# Designing a minibinder against a DUF1697 protein

The target was a DUF1697 domain-containing protein from a Pyrinomonadaceae bacterium: MSKSTKTLERKVESLLQETFGYRVATFIRSTSEVANIAEYKPFDDSELDADGNVLYIAFTADEPSTESKRMLLTFITEVDDFKVYGREVYWLSRKNISESKFSGAQLERILRMPATIRNANTVKRIAFKYALFADKNTSH

The starting design was a 79-residue minibinder: NKNEKEIILIIIRVVLRAIKEIEEDPDSPKFIFFKNEGGFFYFYIRVIGGKIQIRLEFDEDDYDDYYDDDDDEYFEIKQ

Here is the predicted structure of the unmutated complex.
Amino acid sequence: MSKSTKTLERKVESLLQETFGYRVATFIRSTSEVANIAEYKPFDDSELDADGNVLYIAFTADEPSTESKRMLLTFITEVDDFKVYGREVYWLSRKNISESKFSGAQLERILRMPATIRNANTVKRIAFKYALFADKNTSH
Amino acid sequence: NKNEKEIILIIIRVVLRAIKEIEEDPDSPKFIFFKNEGGFFYFYIRVIGGKIQIRLEFDEDDYDDYYDDDDDEYFEIKQ
Repeated sequence: MSKSTKTLERKVESLLQETFGYRVATFIRSTSEVANIAEYKPFDDSELDADGNVLYIAFTADEPSTESKRMLLTFITEVDDFKVYGREVYWLSRKNISESKFSGAQLERILRMPATIRNANTVKRIAFKYALFADKNTSH
Repeated sequence: NKNEKEIILIIIRVVLRAIKEIEEDPDSPKFIFFKNEGGFFYFYIRVIGGKIQIRLEFDEDDYDDYYDDDDDEYFEIKQ
């Protein structure tokens, strides 16, 4: 993450806190970061393509600590699985097995930082809409 | 709803002010995501010819618009 991106995040949060009186967590990603996030495969295609499986991507402001990463892994079950890479948490939910007991609020408690969660398909649609995929960039 | 629309407009003004105050690099477009329980949206921001352009987009068909713990979470922004 560039220094200018982190500086903008801090500035936006500071001004929003000044305006509203509380923190509004802000998560900034460059076009290359979004492309990389959209293309990353934290699980095998058989898992990602399985009916009933949903991949969520949680954006965080900072890379989770080593301790937070370890704690998150203790919450892996046959229903919910996790991978942490960079400033993102990839959460696979195998909803055909059962309803998940995990939540975004629980993720934030484990990480001790705010997160905003999107379906991975939403992130892929963004990357497609703005032509962010590396294949298109390299063809120029 | 109307209150969410007014909150979003305030956030847009804050983002514009922040970009101008830090003199953001015009050749580095960015996406800004917020924690939002009433709906998911993002900004696409770029600077072209010294002008700031912000595109507001709503996340389509995002089933998990809410954090799900004891109670549902909403925008943490109060009017």

The binder's first helix lay against a target helix bearing L8, K11, V12, L15, L16 and F20. Its first strand paired with the target's backbone at F27 and R29, placing side chains against target V34, F59, I126 and Y130. All structures and outcomes here were computed, and none was measured. Each round mutated the parent, the best design so far.

1. The first round combined I7M, E21W and Y44W. Binder I7 had grazed target F20, E21 had formed a salt bridge with target K11, and Y44 had rested on target Y130. With these mutations in place, the binder was predicted to bind worse. W44 gained a hydrogen bond to target T31, but the salt bridge and several helix contacts disappeared, perhaps because bulky W21 unsettled the helix.

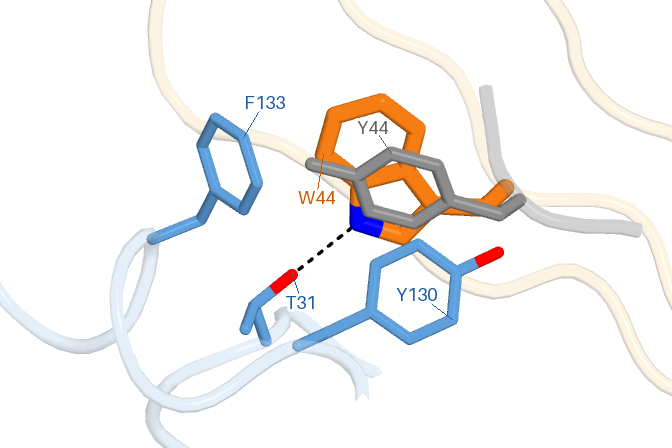
Y44W beside target T31, Y130 and F133, with the old side chain gray, the new one orange and target residues blue. The close-ups each come from a single predicted structure, whose polar contacts are dashed; only those that persist from model to model count as bonds in the text.

2. Next came F31Y, F40D and R55E. Binder F31 had nestled among target T31, V34, I126 and Y130; R55 had also touched that tyrosine, while F40 had no steady partner. The modelled association deteriorated. The binder shifted, and Y31 lost target Y130 while hydrogen-bonding to the backbone of I126. A hydroxyl may have suited this largely nonpolar patch poorly, though the other mutations could have contributed.

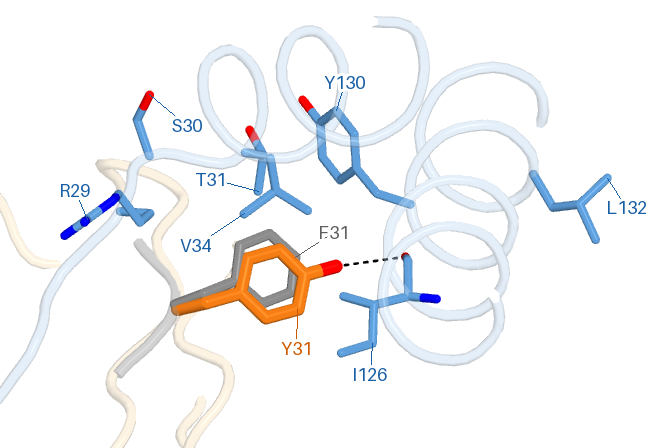
F31Y among target T31, V34, I126 and Y130.

3. F31I changed the same phenylalanine, while D68S replaced an aspartate that had skimmed target S103. The model indicated a stronger interface, and both mutations were carried forward. I31 kept the packing partners and the backbone hydrogen bond to target R29, binder F33 gained packing against target F27, and S68 made no lasting contact. The more compact isoleucine may have let the strand settle, although it was not tested alone.

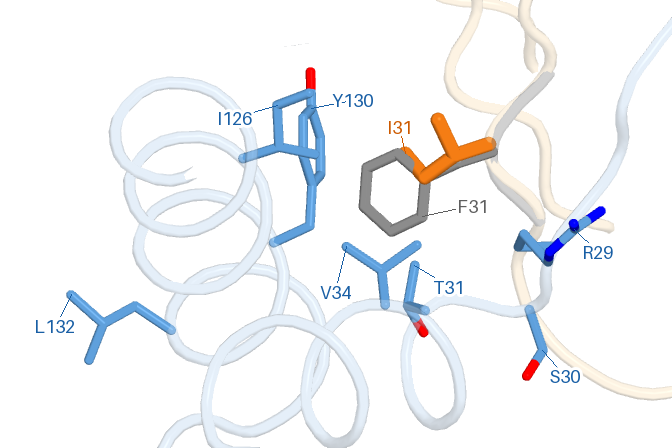
F31I among target R29, T31, V34, I126 and Y130.

4. This round tried E21T, F33Y and Y66L. Binder E21 had paired with target K11, F33 had lain against target F27, F59, T116, R118 and I126, and Y66 had brushed target I117 and R118. The variant was expected to bind worse. L66 packed against target I117, but T21 lost the salt bridge and Y33 lost target I126. Either the missing charge or a hydroxyl in nonpolar surroundings could have been responsible.

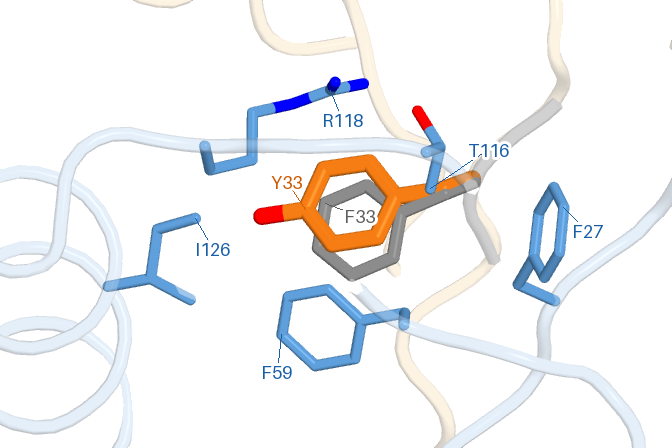
F33Y with target F27, F59, T116, R118 and I126.

5. K30I, F33E and Y63E followed. Binder K30 had touched target I28 and S30, F33 had occupied its pocket, and Y63 had met target Y56. Introducing them lowered the predicted affinity. I30 kept its partners, while E63 lost contact. E33 formed a salt bridge with target R118 but abandoned target F27, F59 and I126, probably a poor trade for aromatic packing.

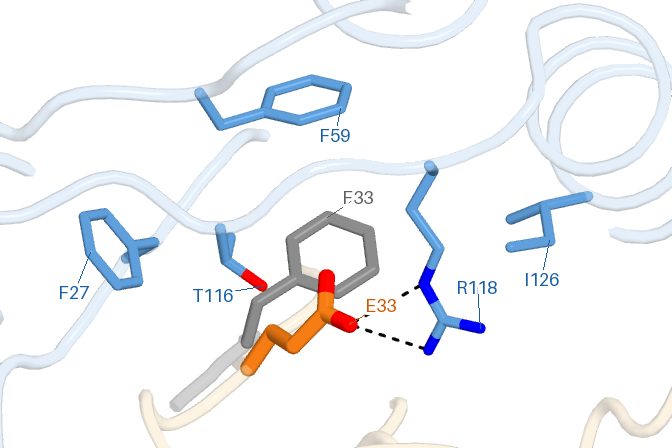
F33E with target F27, F59, R118 and I126.

6. I10R, I11L and Y42N altered two patches. Both isoleucines had touched target F20, and binder Y42 had covered target I126 and Y130. The computed effect was a large reduction in affinity. R10 and L11 still reached target F20, but N42 exchanged its packing for a hydrogen bond to target R118, and the helix lost contacts with target L8 and V12. Lost hydrophobic burial was a likely cause.

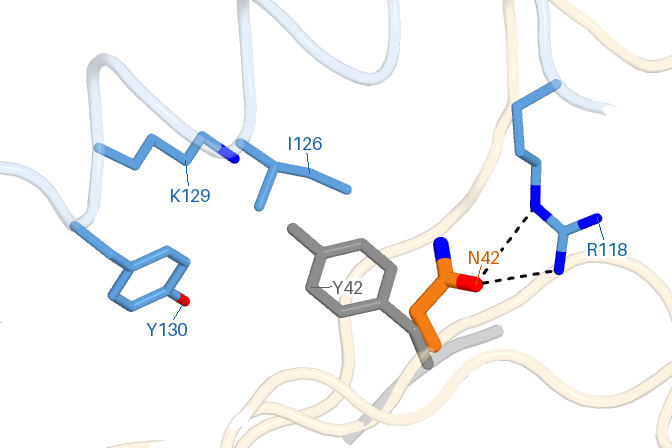
Y42N near target R118, I126, K129 and Y130.

7. The mutations were E24L, F34Y and E60Q. Binder E24 had grazed target S4, F34 had rested on target L16, V24 and T26, and E60 had lacked a steady partner. Predicted binding was about the same, and the parent stayed. L24 reached target L8 and Y34 hydrogen-bonded to target T26, but losses elsewhere, including binder I11 against target L16, may have offset these gains.

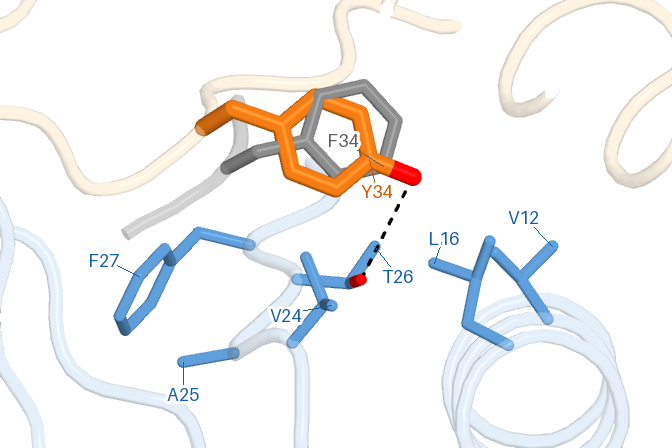
F34Y beside target L16, V24, A25 and T26.

8. R17K and E21N changed helix residues that had formed salt bridges with target E18 and K11, respectively. Association seemed to deteriorate in the model. K17 still lay on target L15, N21 scarcely reached target K11, and both bridges were gone. Charge pairing plausibly helped to seat the helix.

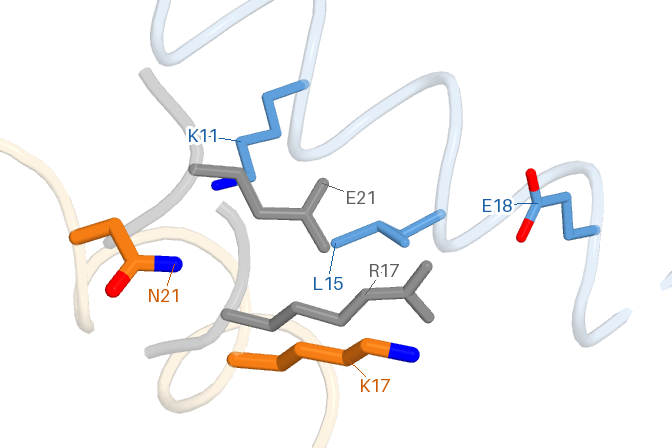
R17K and E21N opposite target K11, L15 and E18.

9. R17D and Y63V replaced the arginine contacting target L15 and E18 and the tyrosine contacting target Y56. The model reported a weaker interface. D17 only brushed target L15, and V63 had no lasting contact. Both side chains were probably too short, and the aspartate may also have been repelled by target E18.

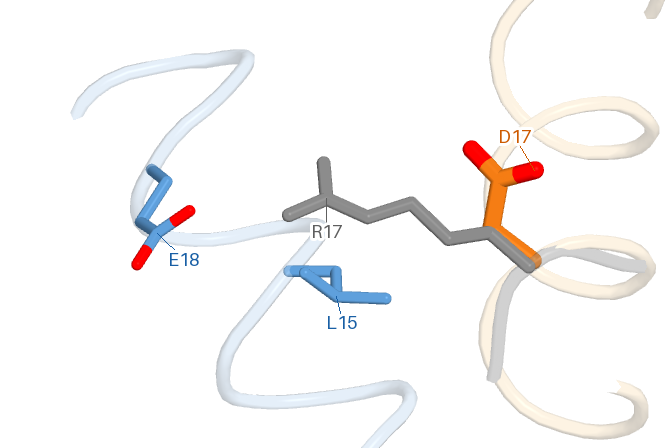
R17D opposite target L15 and E18.

10. R46I came with D61Q. Binder R46 had leaned on target F133, and D61 had skimmed target T122. The resulting binder was expected to bind worse. I46 met target Y130 and Q61 found no partner, while the binder moved and its Y42 lost target I126. That rearrangement may have outweighed the new packing.

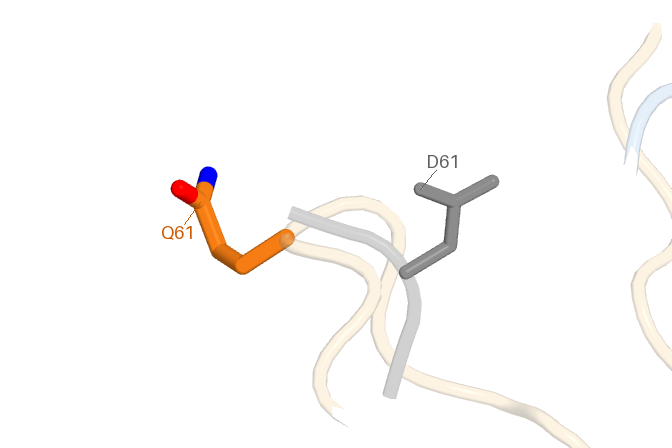
D61Q, with the old binder laid onto the new pose and no target residue close enough to draw.

11. This round introduced K30Y, E57K and F75L. Binder K30 had touched target I28 and S30, E57 had bonded with target K129 and Y130, and F75 had made no steady contact. Predicted affinity held roughly level, so the parent remained. Y30 packed against target L8 and I28, while K57 lost the salt bridge and hydrogen bond. Those bonds were either dispensable or compensated by new packing.

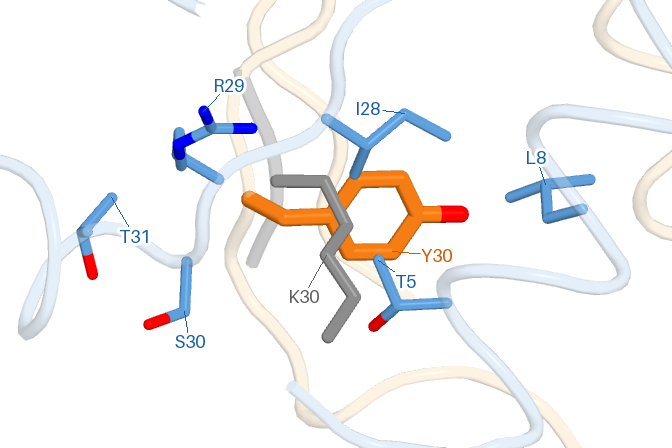
K30Y near target T5, L8, I28 and S30.

12. P29R, I45A and D59E came together. Binder P29 had paired with the backbone of target T31, I45 had lacked a target partner, and D59 had touched target T122. The combination was computed to enhance affinity and became the parent. Binder R29 kept the backbone pairing, A45 stayed off the interface, and E59 packed and formed a salt bridge with target R118. Glutamate's longer reach may have helped, as may removing proline from a strand, but their effects were not separated.

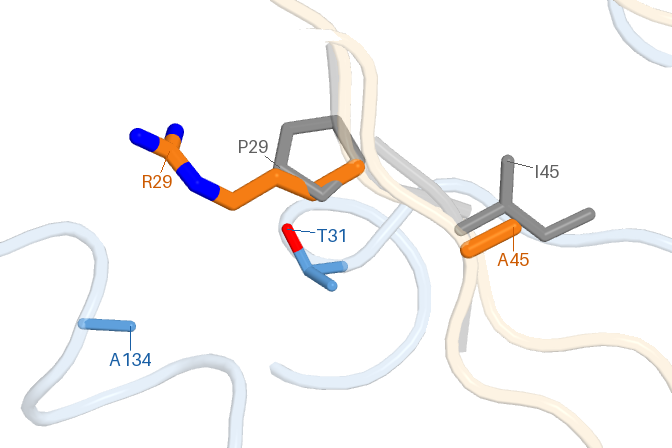
P29R and I45A, shown with target T31 and A134.

13. Next were E23V, F33Y and D62E. Binder E23 had grazed target S4, F33 had filled its pocket, and D62 had formed a salt bridge with target R125. With these in place, the binder was predicted to bind far worse. It shifted on the target, E62 lost the bridge, and Y33 again lost target I126. The echo of round 4 suggested that the pocket tolerated a hydroxyl poorly.

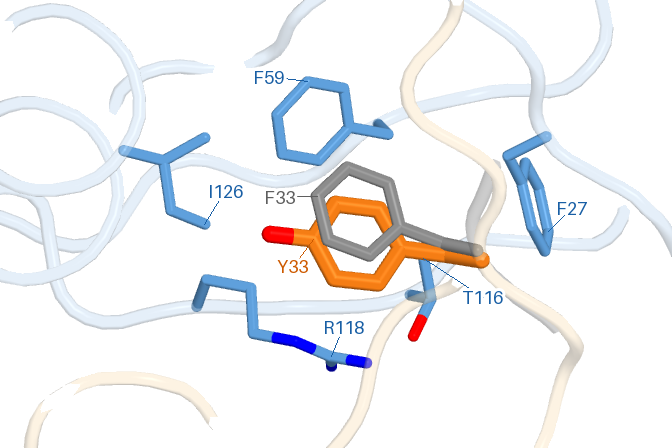
F33Y among target F27, F59, T116, R118 and I126.

14. The round combined I12A, K30Y and Y67F. Binder I12 had no stable target contact, K30 had met target T5, L8 and I28, and Y67 had brushed target G104, A115 and I117. The modelled association held about steady, and the parent was retained. Y30 kept its partners and added target S30, while A12 and F67 made no lasting contact. The main packing was apparently undisturbed.

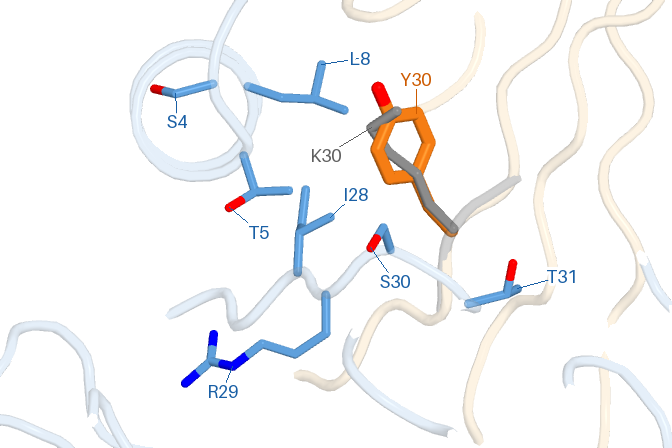
K30Y beside target T5, L8, I28 and S30.

15. V14T, K30F and D62E replaced the valine against target V12, L15 and L16, the same lysine, and the aspartate paired with target R125. The model left the interface about as strong, and the parent stood. F30 preserved the packing, T14 lost target V12, and E62 lost its salt bridge. Tolerance of D62E here made F33Y the likelier culprit in round 13.

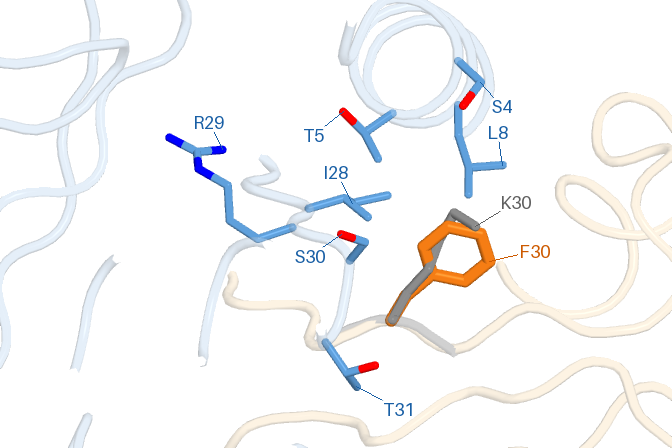
K30F beside target T5, L8 and I28.

16. I31V was paired with N36L. Binder I31 had contacted target T31, V34, I126 and Y130, whereas N36 had no steady partner. The variant was expected to bind worse. L36 merely grazed target V24, and V31 lost target T31 and Y130. Valine, one carbon smaller, probably underfilled the site.

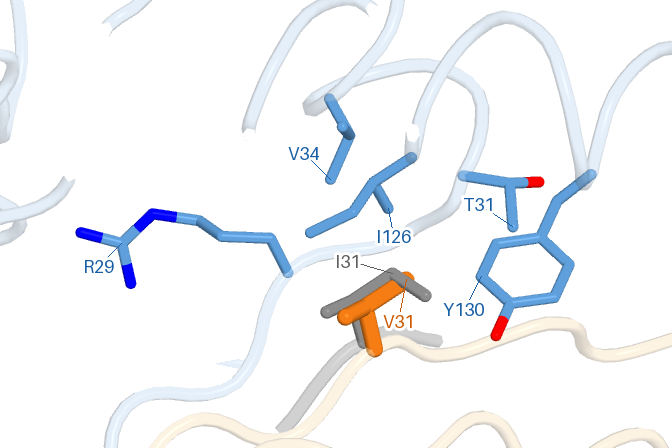
I31V among target T31, V34, I126 and Y130.

The best design came from round 12. It carried P29R, F31I, I45A, D59E and D68S, had a confidently modelled interface, and was predicted to bind better than the start: NKNEKEIILIIIRVVLRAIKEIEEDPDSRKIIFFKNEGGFFYFYARVIGGKIQIRLEFEEDDYDDYYSDDDDEYFEIKQ

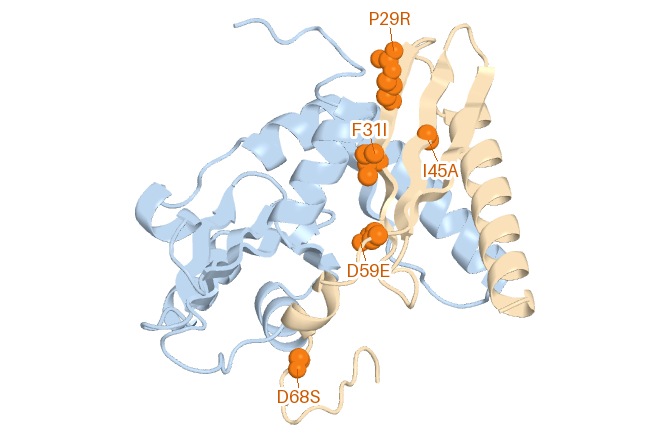
The final complex, with the target pale blue, the binder pale orange and side chains that differ from the start as orange spheres.

The predictions favored a binder strand paired with the target's backbone and carrying well-fitted nonpolar side chains. Isoleucine was preferred at binder position 31 and phenylalanine at 33, while position 34 accepted phenylalanine or tyrosine. The best design also kept Y42 against target I126 and Y130, and a hydrophobic helix face built on binder I10, I11, V14, V15, A18, I19 and I22.

At the margins, the predictions favored binder glutamates at 21 and 59, facing target K11 and R118. Arginine was retained at binder position 17, though its salt bridge appeared dispensable, and position 30 tolerated aromatic rings. Because mutations always came in groups, the warnings remained inferences: avoid tyrosine or valine at 31, tyrosine or glutamate at 33, a small polar residue at 42, and loss of the negative charge at 21.